# Reading an antibody interface with a cyanobacterial ParB/Sulfiredoxin domain protein

The starting design is an antibody Fv, a pair of heavy-chain and light-chain variable domains, seated across the strands, loops and helices of a ParB/Sulfiredoxin domain-containing protein from Cyanobacteriota. Every structure and binding outcome here is a prediction from a modeled interface, not a measurement.

Target sequence: MDIETVPVKMSDIRIPKRSELNELKIRALENSPNSLSSLLHDKKEPIVLYRGTRPYEICNGRHRIYLAAQQGIKVIPAGFN

Starting design: VH: QVQLQQSGPRLVRPSQTLSLTCAISGDSVSRRLVSWSWIRQSPSRGLEWLGRTGVSSWVENKYAVSVESRITVNPDTSRNQFTLQLNSVTPEDTALYYCARNGDGNVFYDYFDYWGQGTLVTVSS VL: QSALTQPASVSGSPGQSITISCTGTSSDVRRLYLVHWYQQHPDKAPKVLLYEDDERASGVSSRFSGSKSGNTASLTISGLQAEDQADYHCQSYDSDYNTVFGGGTKLTVL

This is the structural model for those sequences.
């Protein structure tokens, strides 16, 4: 909840394939692009990446990151675990 | 090639509204993952970002805290341009004003890949 | 007080390398991750030189490079040339992702 976020390039993140994801979560997010935009910036439920070498693995926010990548978003706010 | 062409008055009296226009060629004001900003520059304060706007639902309009009560930035899709309105100006608003395009795919924060030519606006009695 | 501190001026001779620093100094500036650099010649608009710490904009010489360590970003210009004489501005973000600029650095080529 108190993880500080910083801007992180999508090109530095291992983007999951659709087959790695929950289809119901994907469809809910696909139908509400404004919701996705807000959720990417949501400080209460931040995207969290594992520390390590690039490309970073996702700890939390895999569905949001997948859909943001599909939309052409280049940089997102993320914290590190 | 993207070009930003500015226009507007160069002298504004205190308490009036400063209005500037930025016409876009080689791109569209409504482009999906792009936003458009105003930035000003003065010797005492350097470069100051004032705010951004965009037509796309992905763009969150945002204004600098220092001016948020007085500023409006609006897109105009029919003329492919965007405007700055800064109300209740004082001599502290005297500056060189630039419009700029925010980099594609960066809808939450800004960097400016194309800039207008600049408009020096003097606020004086 | 700028949230990003740059030296007011730096100088160098043709052929030398110089470095311009940009340091986050306010409690509102998070760790300095994505920094952008702009070059501004007299009476001209700024133009993007480097973005996202170290990516060169189209047409920018490899003599310009960026790096970052902790709360300080650096722009390095190698093989200094007369046309490099300009103002250089860094830009990053505060904790609410508002855009903030450094105070600018005037580079003089001697």
């Amino acid at each position: 909840m108190d993880i500080e976020t910083v801007p992180v390039k999508m090109s530095d993140i291992r983007i999951p394939k659709r087959s790695e994801l929950n289809e119901l979560k994907i469809r809910a997010l696909e139908n509400s692009p404004n919701s996705l935009s807000s959720l990417l910036h949501d400080k209460k439920e931040p995207i969290v990446l594992y520390r390590g070498t690039r490309p970073y693995e996702i700890c939390n926010g895999r569905h949001r990151i997948y859909l943001a990548a599909q939309q052409g978003i280049k940089v997102i706010p993320a914290g590190f675990n | 090639q993207v070009q930003l062409q500015q226009s507007g008055p160069r002298l504004v009296r205190p308490s009036q509204t400063l209005s500037l226009t930025c016409a876009i060629s080689g791109d569209s004001v409504s482009r999906r993952l792009v936003s458009w900003s105003w930035i000003r520059q003065s010797p005492s304060r350097g470069l100051e970002w004032l705010g951004r706007t965009g037509v796309s639902s992905w763009v969150e309009n945002k204004y600098a805290v220092s001016v948020e009560s007085r500023i409006t930035v609006n897109p105009d899709t029919s003329r492919n341009q965007f405007t700055l309105q800064l109300n209740s100006v004082t001599p502290e608003d005297t500056a060189l004003y630039y419009c700029a395009r925010n980099g594609d795919g960066n809808v939450f924060y800004d960097y400016f890949d194309y800039w207008g030519q600049g408009t020096l606006v003097t606020v004086s009695s | 007080q700028s949230a990003l501190t740059q030296p007011a001026s730096v100088s160098g001779s043709p052929g030398q390398s110089i470095t311009i620093s940009c340091t986050g100094t306010s409690s509102d500036v998070r760790r300095l991750y994505l920094v952008h650099w702009y070059q501004q010649h007299p009476d001209k608009a700024p133009k993007v030189l480097l973005y996202e710490d170290d990516e060169r904009a189209s047409g920018v010489s490899s003599r310009f490079s960026g790096s970052k360590s902790g709360n300080t970003a650096s722009l390095t210009i190698s093989g200094l040339q007369a046309e490099d004489q300009a103002d250089y501005h860094c830009q990053s973000y505060d904790s609410d992702y508002n855009t903030v600029f450094g105070g600018g650095t005037k580079l003089t080529v001697l």

Residues are numbered sequentially along each chain. In the third heavy-chain binding loop, G105 makes a backbone-to-backbone hydrogen bond with target K74, F108 rests against target S37, L40, H41 and I73, and Y109 covers target P7 and V75. Heavy-chain W58 lies against the target's helical region, while heavy-chain R32 hydrogen bonds to target Q71. The light chain mostly follows the target from E4 to K9.

## 1. Heavy-chain G105E and F108L, light-chain R30N

Are these edits neutral for binding? No, they are predicted to be very detrimental. They alter the glycine bonded to target K74, remove the ring beside target L40 and H41, and take away the arginine's salt bridge to target E4. The variant has no reliable modeled placement, and the loss cannot be divided among its edits.

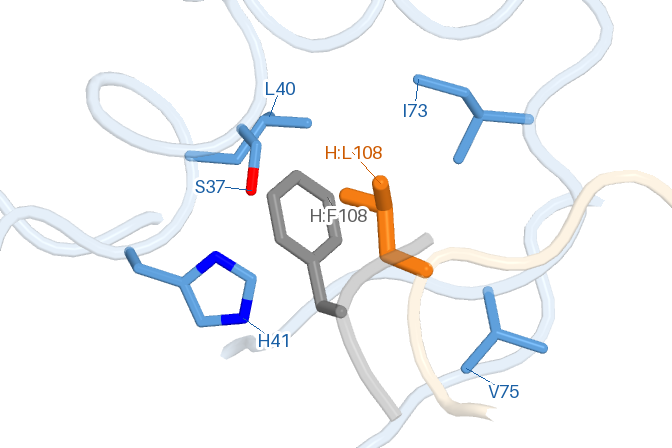
Heavy-chain F108L near target S37, L40, H41 and I73, with the old side chain gray, the new one orange and target residues blue. Here and below, any dashes link polar atoms that lie close in one sampled model; only those that persist from model to model count as bonds in the text.

## 2. Heavy-chain F108V, light-chain Y97F

Does this pair make the antibody bind better? No, predicted binding is far worse. Valine has much less reach than phenylalanine, and light-chain Y97, which hydrogen bonds to target T5, loses its hydroxyl. Either could matter, but the new contacts are uncertain.

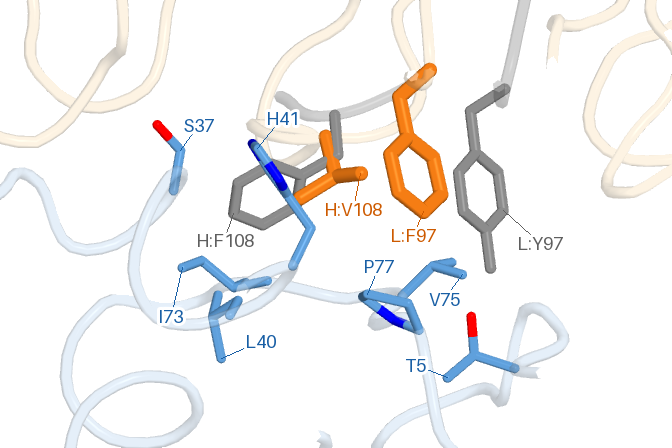
Heavy-chain F108V and light-chain Y97F with target T5, L40, H41 and I73.

## 3. Heavy-chain V107L, light-chain E52D

If we introduce these edits, does binding go down? Yes, it is predicted to drop. In the parent, heavy-chain V107 only grazes target I73, and light-chain E52 lies against target K9. Aspartate keeps the charge but may be too short to meet that lysine as well, though no dependable pose is available to check this.

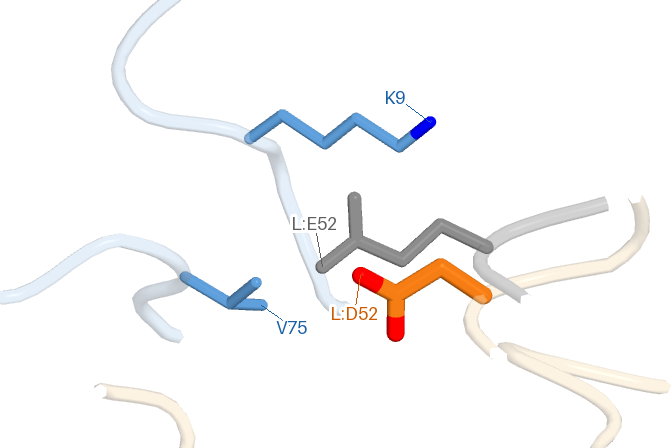
Light-chain E52D beside target K9 and V75.

## 4. Heavy-chain R32H, light-chain Y97L

True or false: this variant and the parent bind about equally? False, the variant is predicted to bind far worse. Histidine is shorter than the arginine that reaches target Q71, and leucine's side chain cannot replace the tyrosine's hydrogen bond to target T5. Lost polar contacts are a plausible cause, but the variant's placement is unresolved.

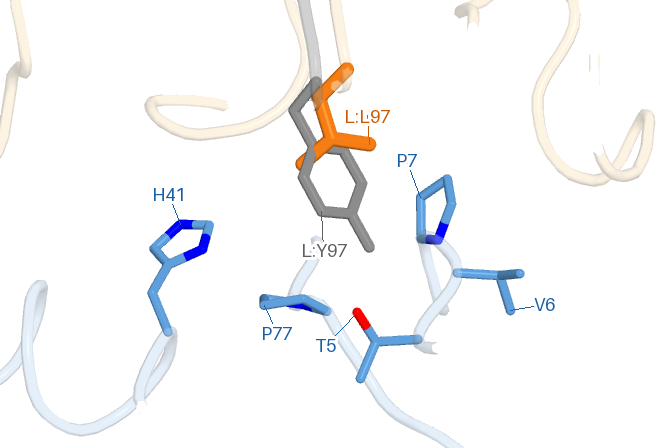
Light-chain Y97L among target T5, V6, P7, H41 and P77.

## 5. Heavy-chain G105P and Y109G

Would these edits help or hurt the interaction? They hurt badly in the prediction. Proline restricts the backbone and lacks an amide hydrogen, which could upset the pairing with target K74. Glycine at heavy-chain 109 leaves no side chain to cover target P7 and V75. No trustworthy pose emerges to separate these possibilities.

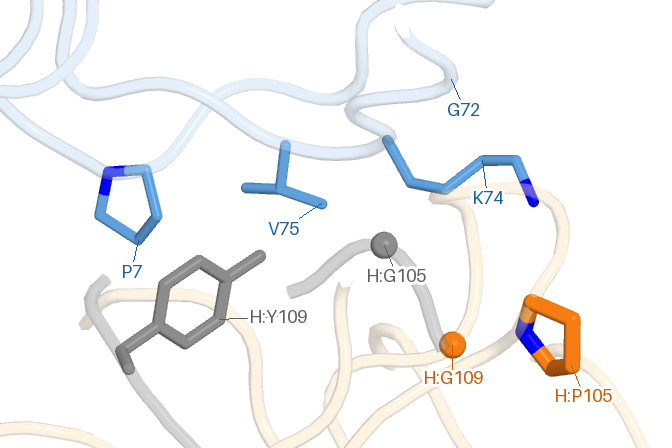
Heavy-chain G105P and Y109G laid onto the parent's pose, with target P7, G72, K74 and V75.

## 6. Heavy-chain W58V, light-chain S95D

Is this variant a gain or a loss for binding? Seemingly neither: the prediction is a wash, and the parent stays. Tryptophan spans target L36, S37, Q71 and I73, whereas valine only brushes S37 and I73. Light-chain 95, previously without a steady contact, now puts a negative charge near target E4. A new hydrogen bond from heavy-chain E60 to target S37 may offset these apparent costs.

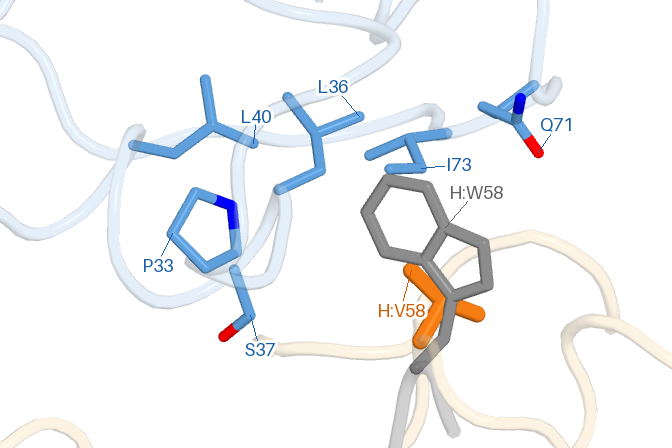
Heavy-chain W58V facing target L36, S37, Q71 and I73.

## 7. Heavy-chain N106S, light-chain L34F and D54S

Is this a neutral change as far as binding goes? No, it is computed to be detrimental. In the parent, light-chain L34 fits against target P7, K9 and V75, heavy-chain N106 skims target K74 and V75, and light-chain D54 has no lasting contact. Phenylalanine may crowd the leucine's site, but without a settled pose that remains a guess.

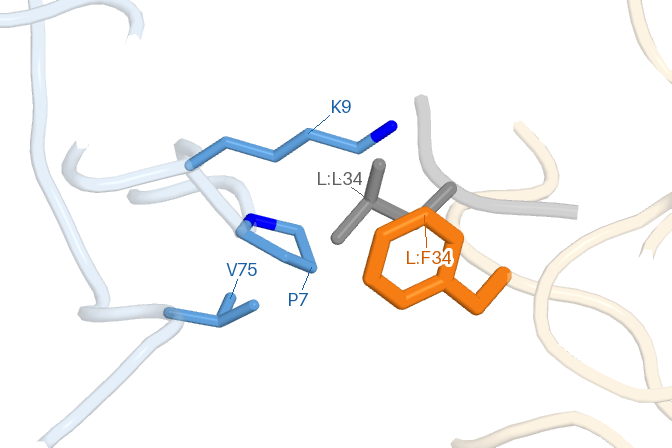
Light-chain L34F beside target P7, K9 and V75.

## 8. Heavy-chain W58F and G105Y

Do these edits improve binding? No, modeled binding is far weaker. The ring facing target L36 and I73 shrinks, while the glycine paired with target K74 gains a bulky side chain. Since variant 6 tolerates losing the tryptophan, G105Y is the likelier cause, although neither edit is isolated and the new geometry is unclear.

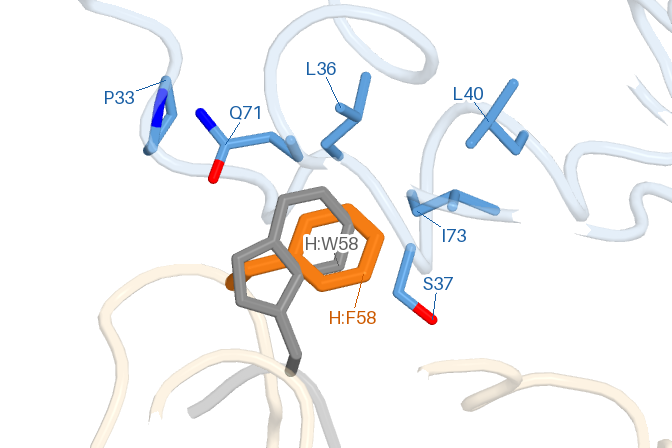
Heavy-chain W58F with target L36, S37, Q71 and I73.

## 9. Heavy-chain G105Q, light-chain Y33A

Does binding fall with this pair? Yes, it falls in the prediction. Glutamine adds bulk where the heavy-chain backbone meets target K74, and alanine removes the ring covering target V6 and P7. The variant cannot be placed reliably, so contacts do not explain why the loss is milder than in earlier variants that replace this glycine.

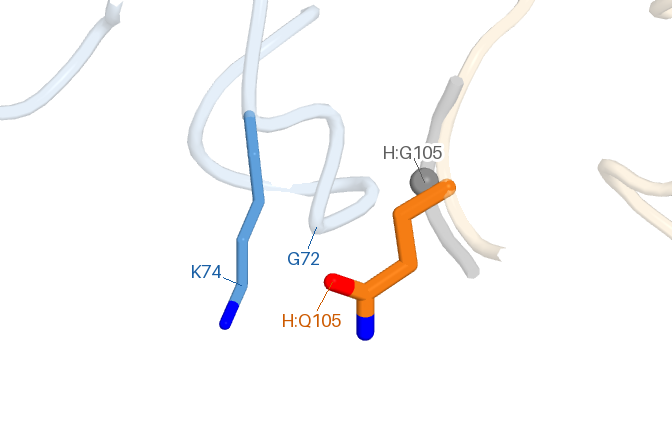
Heavy-chain G105Q next to target G72 and K74.

## 10. Heavy-chain F108L, light-chain E52F

This variant binds about as well as the parent: true or false? False, it is predicted to bind worse. Leucine keeps contact with target S37, L40 and H41 but trades I73 for I76. Light-chain 52, formerly resting against target K9, now bonds to it through its own backbone and leans on target K74 and V75.

Elsewhere, heavy-chain L33 gains contact with target Q71, but heavy-chain R32 loses its bond to that residue's backbone and heavy-chain W58 leaves target S37. The new contacts apparently fail to repay those losses.

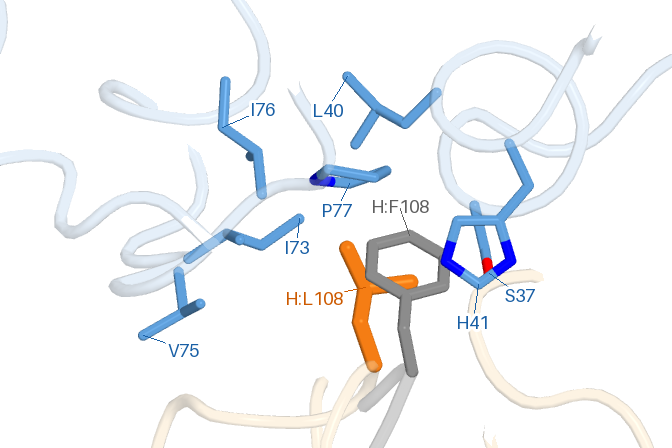
Heavy-chain F108L among target S37, L40, H41, I73 and I76.

## 11. Heavy-chain R32G, light-chain Y97H

Would this pair help or hurt? It helps predicted binding, and the variant becomes the parent. Histidine keeps the tyrosine's hydrogen bond to target T5 and settles against target T5 and V6 instead of H41. Glycine gives up the bonds to target Q71, and heavy-chain W58 loses contact with target S37. A compact polar ring that suits the T5 region is the more plausible source of the gain, though the edits arrive together.

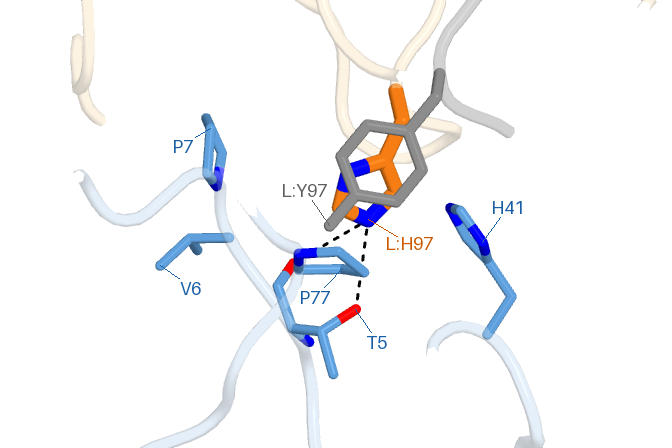
Light-chain Y97H near target T5, V6 and H41.

## 12. Heavy-chain G32R, light-chain R31Y

Do these edits amount to a gain or a loss? A predicted gain, and both carry forward. Where glycine had no steady contact, the restored arginine again hydrogen bonds to the side chain and backbone of target Q71. Heavy-chain L33 picks up target I73 and heavy-chain W58 picks up target S37 and L40, while light-chain H97 lets go of target V6.

Light-chain 31 has no consistent target contact before or after. The contacts therefore point toward the restored arginine, without excluding an indirect effect of the tyrosine.

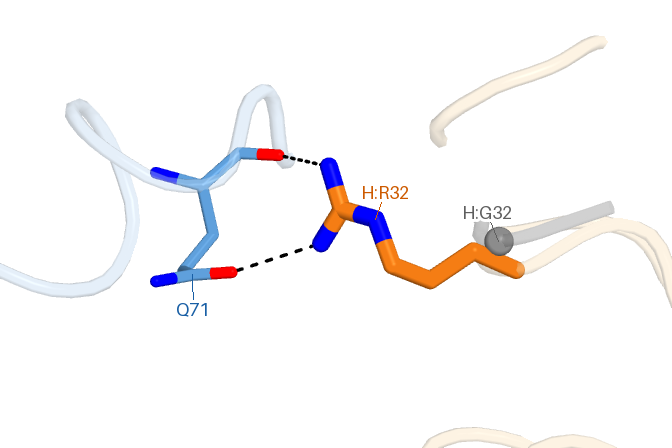
Heavy-chain G32R beside target Q71.

## 13. Heavy-chain D104E and D113L, light-chain R30K

Is this set neutral for binding? No, it is predicted to be beneficial, and this variant is the new parent. Heavy-chain 104 only grazes target K74 as either acid. Heavy-chain 113 and light-chain 30 make no steady contact before or after, since the starting salt bridge to target E4 is already absent. Heavy-chain L33 and F108 even lose contact with target I73 and P77, respectively. The contacts do not explain this gain.

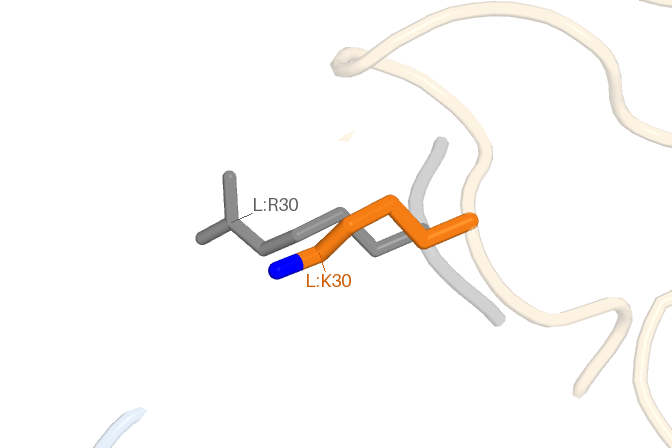
Light-chain R30K, with no target residue close enough to draw.

## 14. Light-chain Y33A and Y93E

Does the antibody bind better with these edits? No, it is expected to bind far worse. In the parent, light-chain Y33 covers target V6 and P7, and light-chain Y93 lightly touches that proline. Removing both rings and adding a charge probably suits this nonpolar patch poorly, though the variant has no convincing pose.

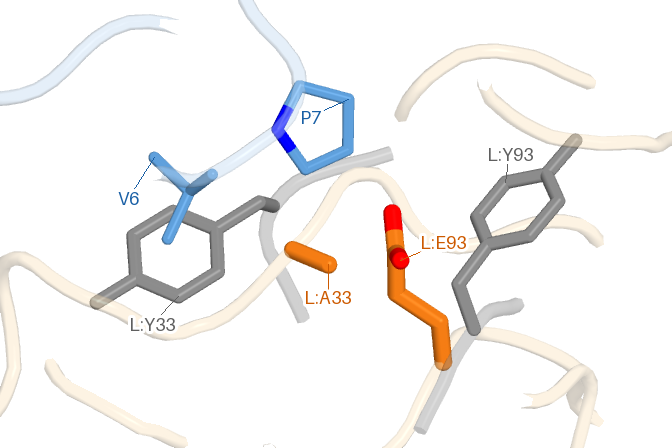
Light-chain Y33A and Y93E with target V6 and P7.

## 15. Heavy-chain W58E and F108T, light-chain H97Y

If we make these edits, does binding go down? Yes, predicted binding drops sharply. Heavy-chain 58 exchanges broad packing for a backbone hydrogen bond to target S37. Heavy-chain 108, which spanned target S37, L40, H41, I73 and I76, now touches and bonds to H41 alone. Light-chain 97 still bonds to target T5 but shifts its packing to target P77.

New polar contacts appear, including a salt bridge from light-chain D96 to target K43, while some contacts with target Q71, K74 and K9 disappear. The polar gains seem a poor substitute for aromatic packing.

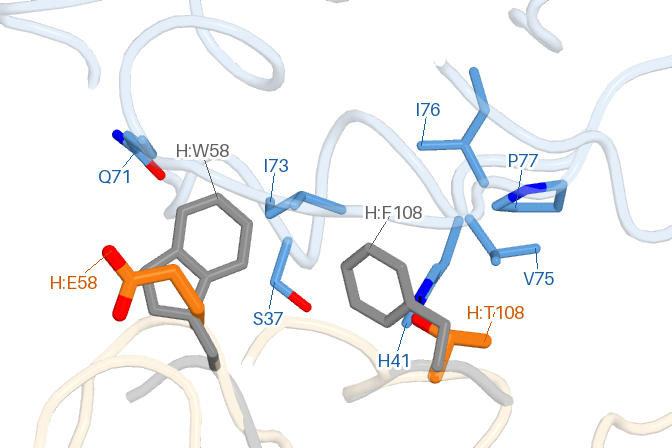
Heavy-chain F108T and W58E near target S37, H41, Q71 and I73.

## 16. Heavy-chain G105W and F108V, light-chain D53E

True or false: this variant and the parent bind about equally? False, the variant is computed to bind far worse. Tryptophan loses the glycine's backbone bond to target K74 and merely skims that loop. Valine retains only target H41 and I73 from the phenylalanine's patch, and light-chain 53 loses a faint contact with target K9. Heavy-chain W58 and E60 gain hydrogen bonds around target S37, apparently too little to compensate.

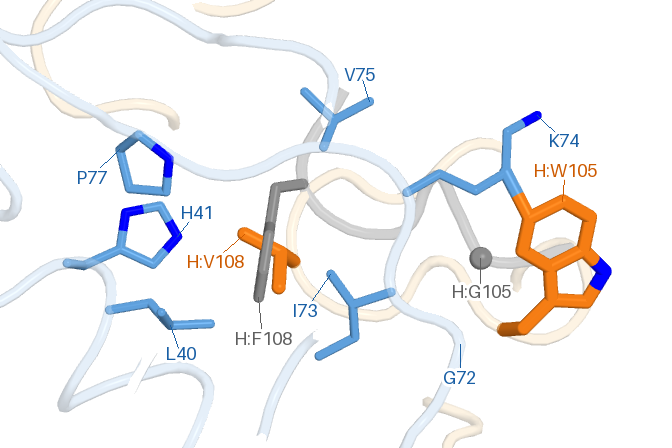
Heavy-chain F108V and G105W with target H41, G72, I73 and K74.

## 17. Heavy-chain Y109L, light-chain Y93R

Would these edits help or hurt the interaction? They hurt predicted binding greatly. In the parent, heavy-chain Y109 lies across target P7, V75, I76 and P77, with light-chain Y93 brushing P7. The variant adopts a different pose, in which leucine grazes target R18, Y66 and Q70 and arginine bonds to the backbone of target A69 and Q70. This suggests that one or both tyrosines help hold the original orientation.

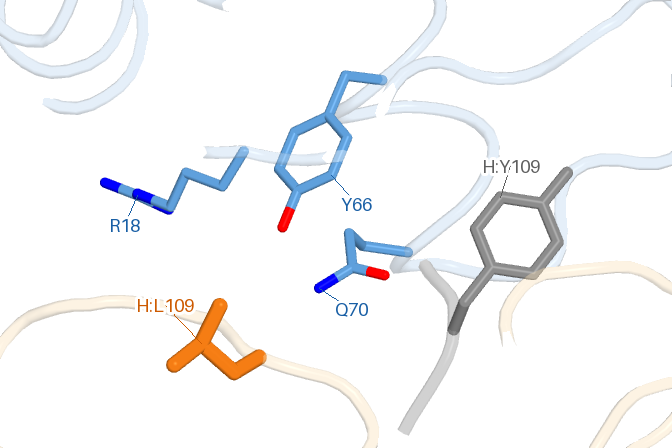
Heavy-chain Y109L near target R18, Y66 and Q70, with the parent laid onto the new pose.

## What the predictions favor

The best design is variant 13, which has a confidently modeled interface and is predicted to bind far better than the start. It carries heavy-chain D104E and D113L with light-chain R30K, R31Y and Y97H.

Final design: VH: QVQLQQSGPRLVRPSQTLSLTCAISGDSVSRRLVSWSWIRQSPSRGLEWLGRTGVSSWVENKYAVSVESRITVNPDTSRNQFTLQLNSVTPEDTALYYCARNGEGNVFYDYFLYWGQGTLVTVSS VL: QSALTQPASVSGSPGQSITISCTGTSSDVKYLYLVHWYQQHPDKAPKVLLYEDDERASGVSSRFSGSKSGNTASLTISGLQAEDQADYHCQSYDSDHNTVFGGGTKLTVL

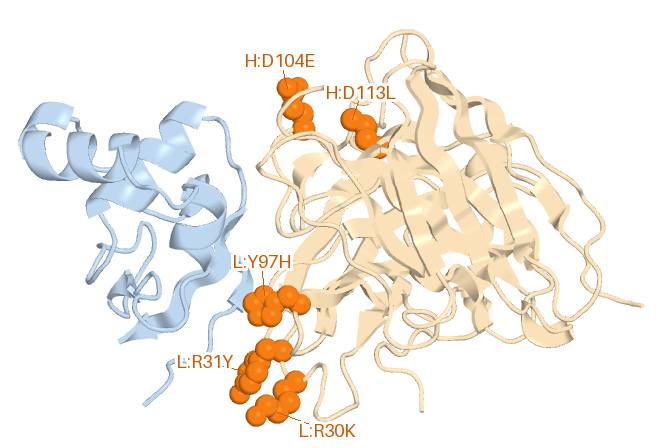
The final complex, with the target pale blue, the binder pale orange and side chains that differ from the start as orange spheres.

Every variant combines edits, so preferences at single positions are inferences. The clearest concern the third heavy-chain loop. The predictions favor glycine at 105 for backbone pairing with target K74, phenylalanine at 108 against target L40, H41 and I73, and tyrosine at 109 over target P7 and V75 to P77. Every variant replacing any of these fares worse.

Around that core, they favor an aromatic ring at light-chain 33 and leucine at light-chain 34 near target P7, glutamate at light-chain 52 beside target K9, and histidine at light-chain 97 to bond with target T5. Heavy-chain R32 suits target Q71 and heavy-chain W58 covers the helical patch, though neither appears indispensable.

The changes to avoid, by these predictions, are adding a side chain at heavy-chain 105, shrinking the central aromatic residues, and trading their nonpolar packing for scattered hydrogen bonds or charges.